User: The target is SH3 and cysteine-rich domain-containing protein 3-like, from Gnathostomata.

Target sequence: GPQCSSPPPLFRQGKIGEKIGYFPPNFIIRVRAGERVHKVTRSFVGNREIGQITLKKDQIVVQKGEEVNGYVKVYTGRKVGLFPVGFLQEI

Starting nanobody, numbered sequentially along the chain: QVQLQESGGGLVQAGGSLRLSCAASGSTISGYQMGWYRQAPGKQRELVAVIVESGTDYADSVKGRFTISRDNAKNTVYLQMDSLRPEDTAVYYCNAVNPENEDLSYWGQGTQVTVSS

Predicted starting complex, target first:
């Protein structure tokens, strides 16, 4: 809503798939400069006790950190966790 | 309820091969996400290989040496391990998840693999 009733959410400029634009407040993907963005190519159910995240095919995620032994830490705007890199495609 | 039983572990010299089996009972694993994980002493359990309906993936450290496969008629998942290295020494665990009910995740008791130099 407008500033007169509550502050707006932080509005972040990002790059997804070589496109540059603004994201509306109700669709928050925090993409900082230099961060890599991926599309999930295969669904995978994560084991939370070892820090994995469940994602469905076609979800968009932001890579947080370097790939380690076939995993990459990814962020969905709400959750963070490890995901198999073979089930991701950088966009 | 799914019960998983791993077998095929043991002591093997570096460069050798082992085939692990994960026999499932209580329900068919057709359509399940199946995985092999391993845990070395003092380390976190890590994904080794995963098989889903649409494909497989592997930890980088085992690519080209390990192969996950499944035989739905035998309700069994396998891990063929070739060119074994001492760094592969760990307890190997089978994992099953029905993707239609992600809250139901099942683990086996594990099988020890020891690779000597």
């Amino acid at each position: 809503g407008p500033q007169c009733s509550s502050p707006p959410p932080l509005f972040r400029q990002g790059k997804i798939g070589e496109k540059i634009g603004y994201f509306p407040p109700n669709f928050i993907i925090r993409v900082r400069a230099g961060e890599r963005v991926h599309k999930v190519t295969r669904s995978f159910v994560g084991n939370r006790e070892i820090g994995q995240i469940t994602l469905k095919k076609d979800q968009i995620v932001v890579q947080k950190g370097e790939e380690v032994n076939g995993y990459v830490k990814v962020y969905t705007g709400r959750k963070v966790g490890l995901f198999p890199v073979g089930f991701l495609q950088e966009i | 309820q799914v019960q998983l039983q791993e077998s095929g572990g043991g002591l093997v010299q570096a460069g050798g091969s082992l085939r692990l089996s994960c026999a499932a009972s209580g329900s068919t694993i057709s359509g399940y996400q199946m995985g092999w994980y391993r845990q070395a002493p003092g380390k976190q359990r890590e994904l080794v290989a995963v098989i889903v309906e649409s494909g497989t993936d592997y930890a980088d450290s085992v690519k080209g040496r390990f192969t996950i496969s499944r035989d739905n008629a035998k309700n069994t998942v396998y891990l063929q391990m070739d060119s074994l290295r001492p760094e592969d020494t760990a307890v190997y665990y089978c994992n099953a998840v029905n993707p239609e009910n992600e809250d139901l995740s099942y683990w086996g008791q594990g099988t020890q693999v020891t690779v000597s130099s």

All structures and binding changes here come from computational predictions, not measurements.

In round 1, what comes of mutating the nanobody's Gly55 to Leu and Asp57 to Leu?

Reply: Predicted affinity falls sharply. Both positions are in CDR2, where Gly55 grazes the target's Arg42, while Asp57 hydrogen-bonds to the backbone of target Gly86 and rests against Gly86 and Phe87. Leucine's side chain cannot make that bond, which may contribute, but the variant has no reliable pose and the two effects cannot be separated here. The starting design remains the running best.

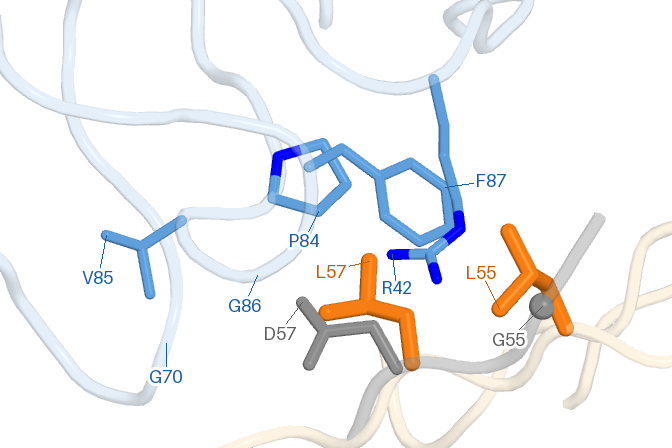
Gly55 to Leu and Asp57 to Leu are laid onto the earlier pose, with old side chains gray, new ones orange, and target residues including Arg42, Gly86 and Phe87 blue. Throughout, dashed lines are the polar contacts of just the one model drawn; the description keeps to bonds found in a majority of the models.

User: Round 2 tries Tyr58 to Asn and Pro99 to Glu. How does it fare?

Reply: It comes out far behind in the prediction. Tyr58 in CDR2 only brushes target Gly70, as Pro99 in CDR3 does target Val45, and the variant cannot be placed with confidence. Such light contacts do not explain the loss, though either residue might support its loop's shape.

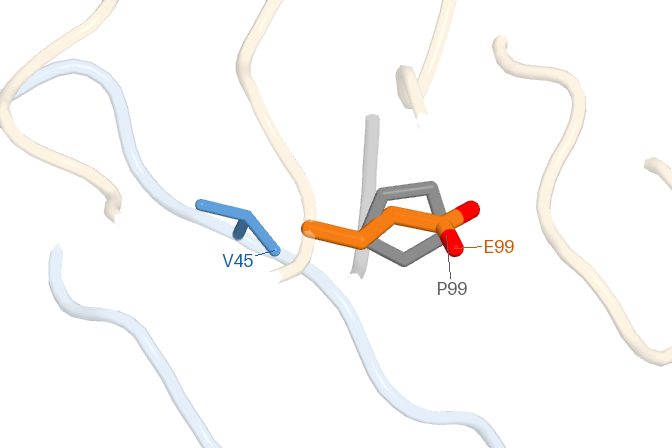
Pro99 to Glu is shown beside target Val45.

User: What about Ala59 to Ser with Asn95 to Arg in round 3?

Reply: The nanobody is much less likely to bind, by the model. Ala59 in CDR2 barely reaches target Asn69, while Asn95 in CDR3 hydrogen-bonds to target Asn47. A long, charged arginine may not fit where the small amide does, but without a dependable pose neither mutation can be singled out.

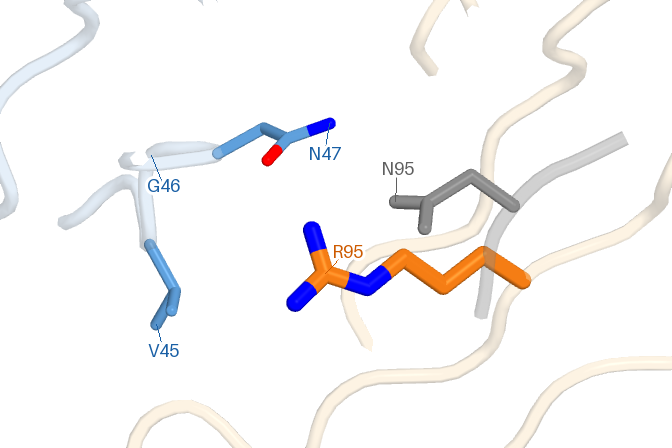
Asn95 to Arg is shown with target Val45, Gly46 and Asn47.

User: Round 4 pairs Val50 to Ile with Asp57 to Tyr. What happens?

Reply: Predicted affinity is lower. Val50 in CDR2 sits against the target's Phe44 and Phe87, and Asp57 also meets Phe87. The new contacts are uncertain, but both replacements add bulk and could crowd this aromatic patch or disturb the bond to target Gly86.

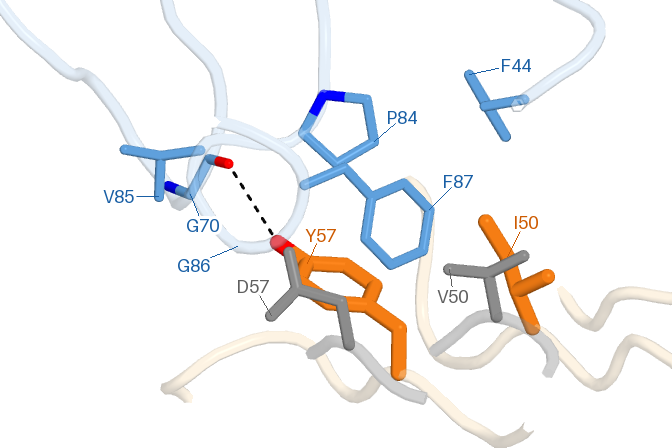
Val50 to Ile and Asp57 to Tyr appear with target Phe44, Pro84, Gly86 and Phe87.

User: And Asp57 to Leu alone, in round 5?

Reply: It is predicted to diminish binding. No trustworthy pose emerges, but a nonpolar side chain plausibly leaves the backbone of target Gly86 without its hydrogen-bond partner. The loss is smaller than in round 1, suggesting that leucine at nanobody position 55 adds a cost there.

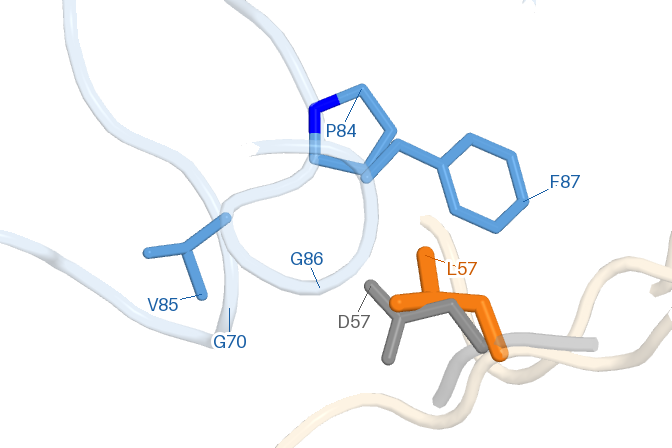
Asp57 to Leu is shown near target Pro84, Val85, Gly86 and Phe87.

User: Round 6 changes Pro99 to Ile and Glu102 to Arg. What is the result?

Reply: Predicted affinity falls steeply. Glu102 in CDR3 lies against target Val45 and forms a salt bridge with target Lys56. Arginine would turn that attraction into repulsion, a plausible cause, although losing Pro99 could also alter the loop. The model finds no convincing placement for this variant.

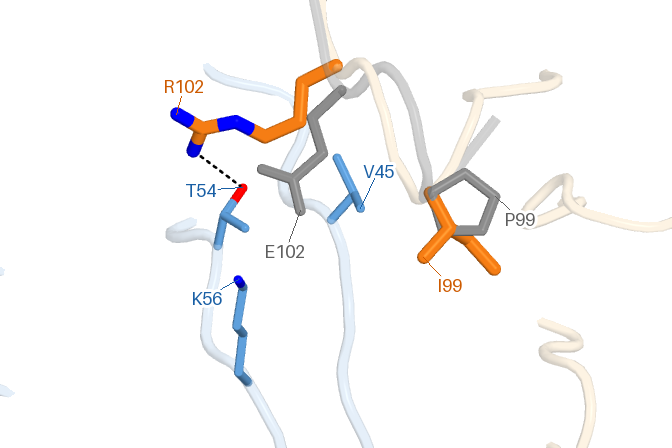
Pro99 to Ile and Glu102 to Arg appear with target Val45, Thr54 and Lys56.

User: How do Gln33 to Leu and Asp57 to Leu do in round 7?

Reply: The pair comes out far behind in the prediction. Gln33 in CDR1 nestles against target Phe44 and Val45 and hydrogen-bonds to the Val45 backbone. The new pose is unresolved, but the loss exceeds that from Asp57 to Leu alone, suggesting that hydrophobic contact cannot replace the glutamine's amide.

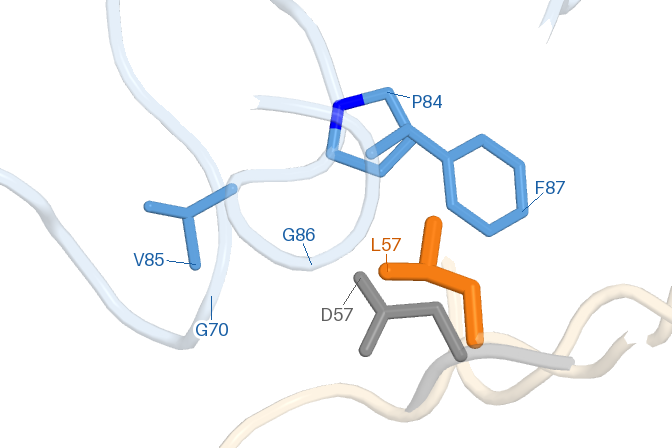
Asp57 to Leu is laid onto the earlier pose beside target Pro84, Gly86 and Phe87.

User: Round 8 is Gly55 to Ala. What does that do?

Reply: Predicted affinity rises, and this becomes the running best. Where glycine only grazes target Arg42, alanine's methyl group settles against it. The nanobody's Val52 now meets Arg42 too, and its Glu53 forms a salt bridge with it. Hydrogen bonds from nanobody Asn95 to target Asn47 and from nanobody Trp107 to target Glu49 disappear, so a snugger CDR2 seems to outweigh them.

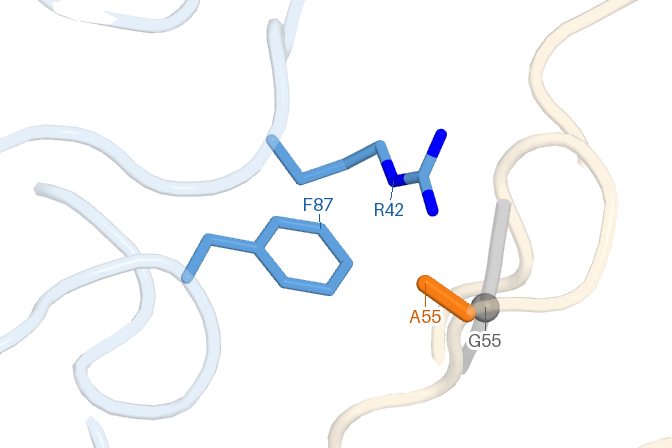
Gly55 to Ala is shown with target Arg42 and Phe87.

User: With Ala55 carried forward, round 9 tries Gln33 to Arg and Thr56 to Ile. What follows?

Reply: This variant is far less likely to bind, by the model. Thr56 in CDR2 hardly touches target Phe87, whereas Gln33 bonds to the backbone of target Val45. Arginine may be too long to keep that geometry, but there is no reliable pose, and the isoleucine could share the blame.

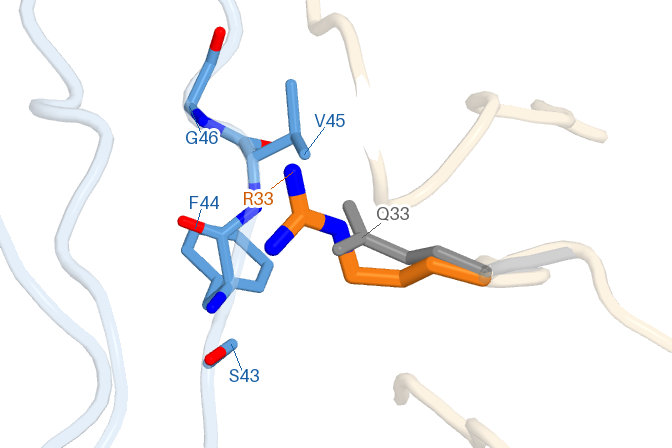
Gln33 to Arg is laid onto the earlier pose near target Ser43, Phe44, Val45 and Gly46.

User: What about Asp57 to Ser and Asp103 to Trp in round 10?

Reply: Together they are predicted to boost binding, and both join the running best. Ser57 keeps aspartate's contacts with target Pro84, Gly86 and Phe87, and hydrogen-bonds to the backbone of Val85 as well as Gly86. Nanobody Val50 gains contact with target Pro84, while nanobody Ser61 loses its bond to target Asn69. A small, neutral hydroxyl may suit this stretch of backbone. Position 103 in CDR3 has no steady target contact before or after, though this round alone cannot divide the credit.

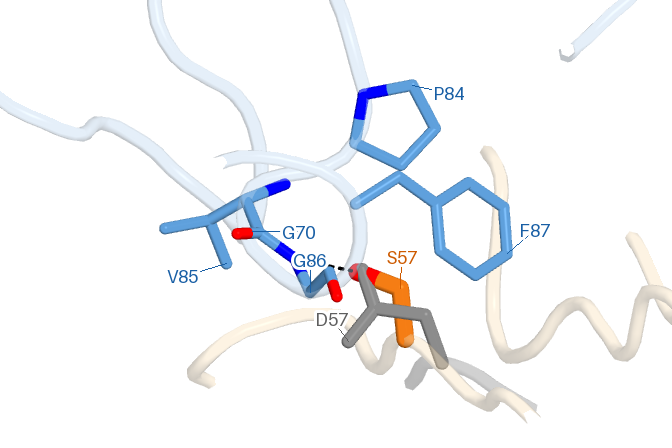
Asp57 to Ser is shown with target Pro84, Val85, Gly86 and Phe87.

User: Round 11 changes Ala59 to Leu. How does it compare?

Reply: Predicted affinity is lower than for the running best. Both side chains lean on target Asn69, but with leucine the nanobody's framework residue Glu46 loses its hydrogen bond to that asparagine. The extra bulk may disturb a polar contact while offering little in return.

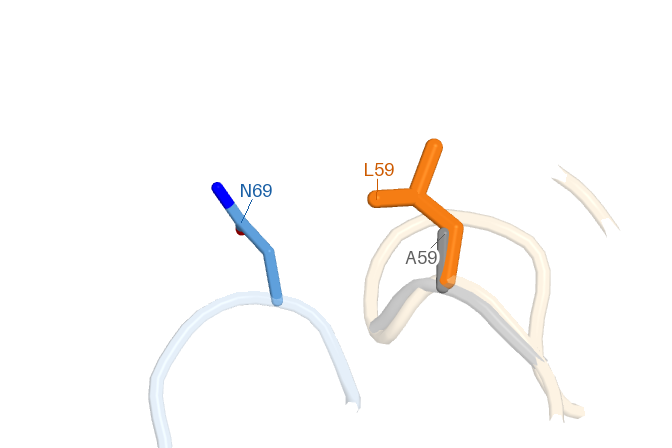
Ala59 to Leu appears beside target Asn69, with the old binder laid onto the new pose.

User: And Ser57 to Lys with Val97 to Leu, in round 12?

Reply: They are predicted to diminish binding greatly. Ser57 bonds to the target backbone at Val85 and Gly86, and Val97 in CDR3 rests on target Val45. Lysine is probably too long to reproduce serine's bonds, and leucine may crowd Val45. With no credible pose, either explanation remains open.

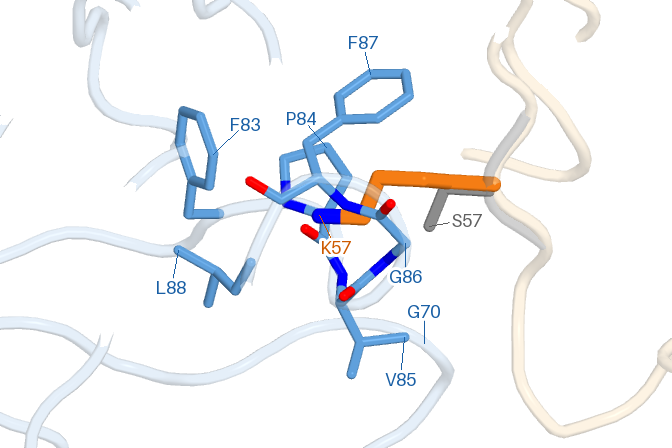
Ser57 to Lys is laid onto the earlier pose among target residues including Val85, Gly86 and Phe87.

User: Round 13 combines Gln33 to Asp and Pro99 to Ser. What does the model say?

Reply: Predicted affinity is much lower. Aspartate is shorter than glutamine and lacks its hydrogen-bond donor, so it may fail to engage the backbone of target Val45. Serine could also loosen CDR3, and the variant's placement is uncertain. Leucine, arginine and aspartate at nanobody position 33 all accompany large losses, though always with a second mutation.

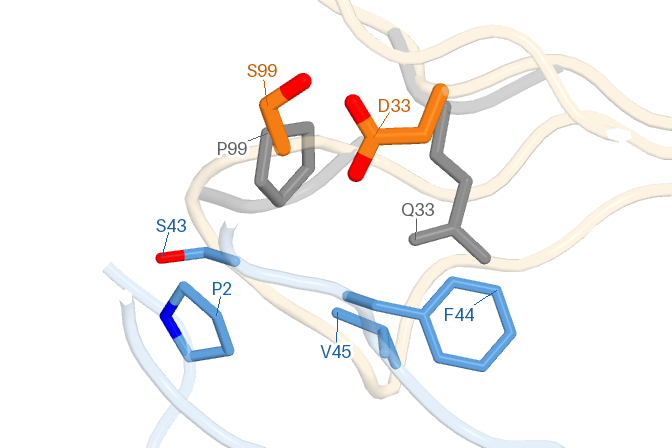
Gln33 to Asp and Pro99 to Ser are laid onto the earlier pose near target Ser43, Phe44 and Val45.

User: What comes of Val52 to Ala and Thr56 to Leu in round 14?

Reply: The design comes out far behind in the prediction. Val52 in CDR2 spans target Arg42 and Phe87, whereas alanine reaches only Phe87. Leu56, like threonine, just skims target Gly86 and Phe87, and framework Leu47 of the nanobody gains contact with target Pro84. The lost Arg42 contact is a plausible cause, but it is not isolated.

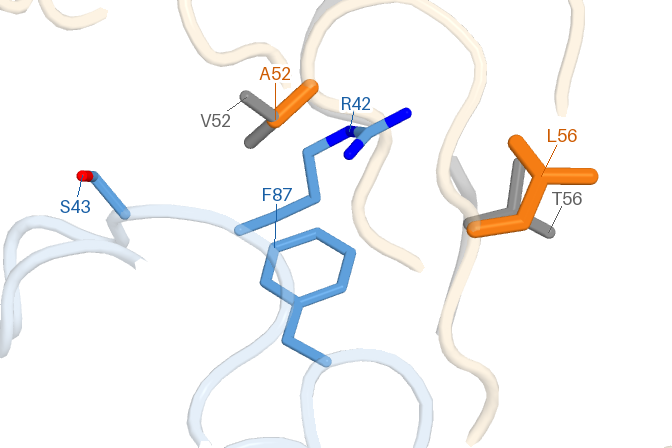
Val52 to Ala and Thr56 to Leu appear with target Arg42, Ser43 and Phe87.

User: Round 15 tries Glu53 to Gly and Thr56 to Lys. How does that go?

Reply: Predicted affinity is about unchanged, and the running best stays. Glycine gives up the CDR2 salt bridge to target Arg42, Lys56 remains at the fringe of target Gly86 and Phe87, and nanobody Asp60 loses a bond to the backbone of target Gly70. The salt bridge may be worth little, as is common near solvent, unless the lysine offsets its loss.

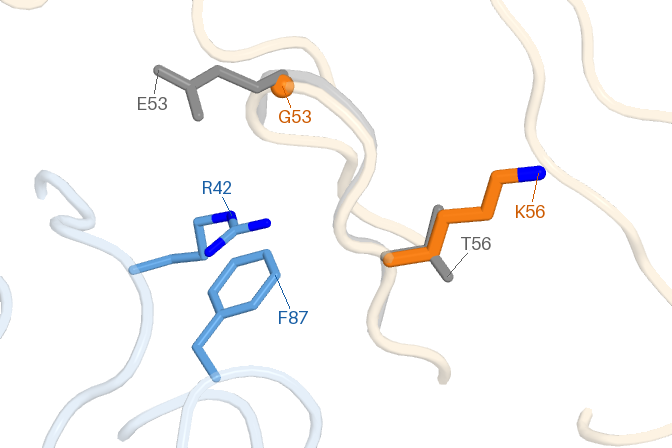
Glu53 to Gly and Thr56 to Lys are shown with target Arg42 and Phe87.

User: What does Ser57 to Asp do in round 16?

Reply: Predicted affinity falls a long way. Aspartate keeps the bond to the backbone of target Gly86 but not Val85, and the pose shifts. Nanobody Val50 parts from target Pro84, Ala55 from target Phe87, and Asp60 from the backbone of target Asn69. This lone reversal shows that serine matters to the running best, perhaps because its small, uncharged side chain lets CDR2 sit closer.

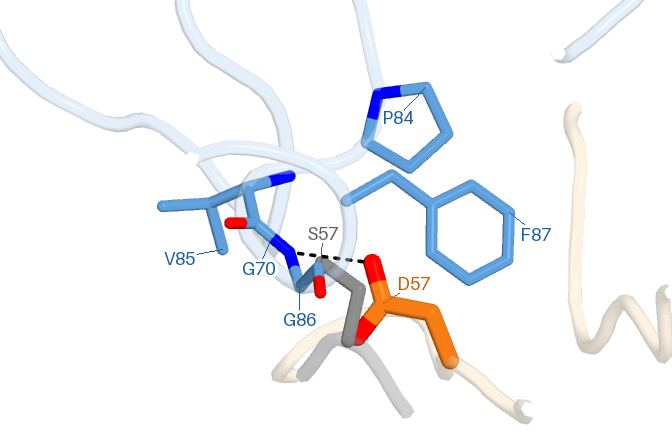
Ser57 to Asp is shown beside target Pro84, Val85, Gly86 and Phe87.

User: Round 17 pairs Thr56 to Pro with Val97 to Gly. What is the outcome?

Reply: By the model, the nanobody is much less likely to bind. Gly97 retains little of valine's contact with target Val45, and Pro56 brushes target Arg42 instead of Gly86 and Phe87. Nanobody Val50, Ala55 and Ser57 lose their packing against target Pro84, Phe87 and Gly86, respectively. New hydrogen bonds to target Asn47 and Tyr71 apparently cannot compensate, and either mutation may be responsible.

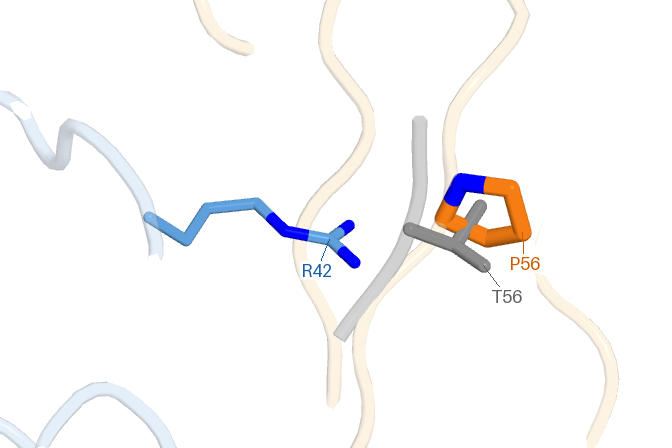
Thr56 to Pro appears near target Arg42, with the old binder laid onto the new pose.

User: How about Thr56 to Gln in round 18?

Reply: It comes out about level in the prediction, so threonine stays. Both side chains make only glancing contact with target Gly86 and Phe87, which may be why another polar residue is tolerated.

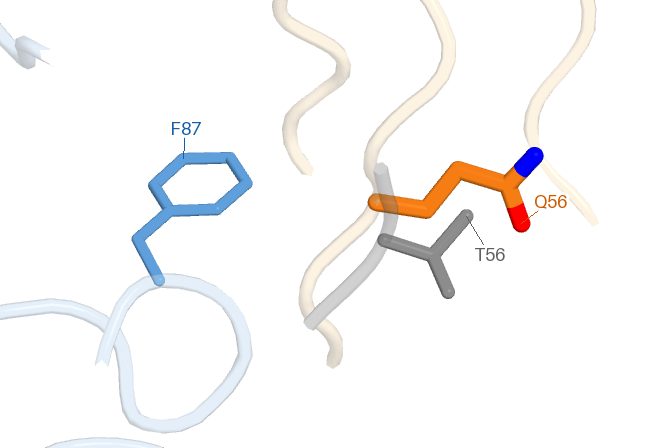
Thr56 to Gln is shown beside target Phe87.

User: Round 19 changes Glu100 to Thr and Trp103 to Glu. What happens?

Reply: Predicted affinity is higher, making this the running best. Neither CDR3 position holds a steady target contact before or after, so the contacts do not explain the gain. A change in loop shape or charge placement is possible, and neither mutation can take sole credit.

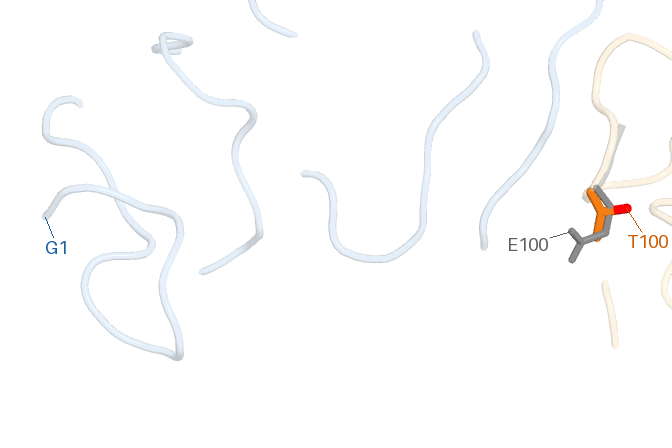
Glu100 to Thr is shown with target Gly1.

User: Which design is best overall?

Reply: The round 19 design, which comes out far ahead of the start in the prediction and has a confidently modelled interface. Its net mutations are Gly55 to Ala, Asp57 to Ser, Glu100 to Thr and Asp103 to Glu.

Final sequence: QVQLQESGGGLVQAGGSLRLSCAASGSTISGYQMGWYRQAPGKQRELVAVIVESATSYADSVKGRFTISRDNAKNTVYLQMDSLRPEDTAVYYCNAVNPTNEELSYWGQGTQVTVSS

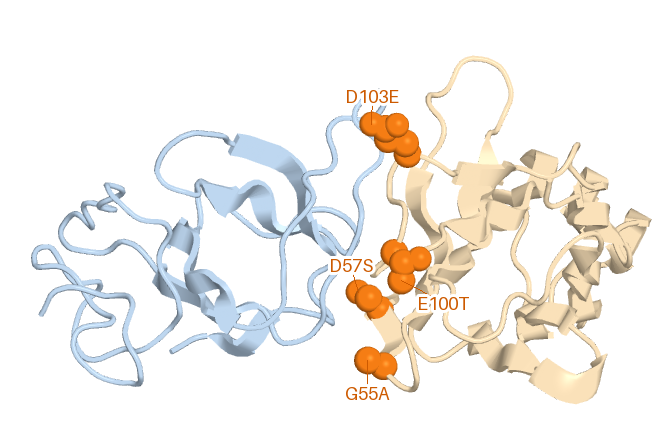
The whole final complex shows the target in pale blue and the nanobody in pale orange, with side chains that differ from the start as orange spheres.

User: What does this target want from a binder?

Reply: The predictions favor a compact CDR2 against the target's Arg42, Phe44 and the stretch from Pro84 to Phe87. On the nanobody, that means valines at 50 and 52, alanine at 55, and a small, neutral serine at 57 to bond with the target backbone. Ala55 and Ser57 have the clearest support, from single mutations.

Around target Val45, the predictions favor keeping the nanobody's Gln33 for its backbone bond, Val97 for hydrophobic contact and Glu102 for its salt bridge to target Lys56, though that evidence comes from paired mutations. The nanobody's framework adds Tyr37 against target Ile50 and Gln52, and Leu47 against target Tyr71, neither tested by mutation. Nanobody position 56 accepts glutamine, and Glu53 may be dispensable.

The predictions argue against leucine or aspartate at nanobody position 57 and leucine at 59. Less certainly, they disfavor other large side chains at 57, bulk at 55, trimming Val52 or Val97, replacing Pro99, and placing a positive charge opposite target Lys56.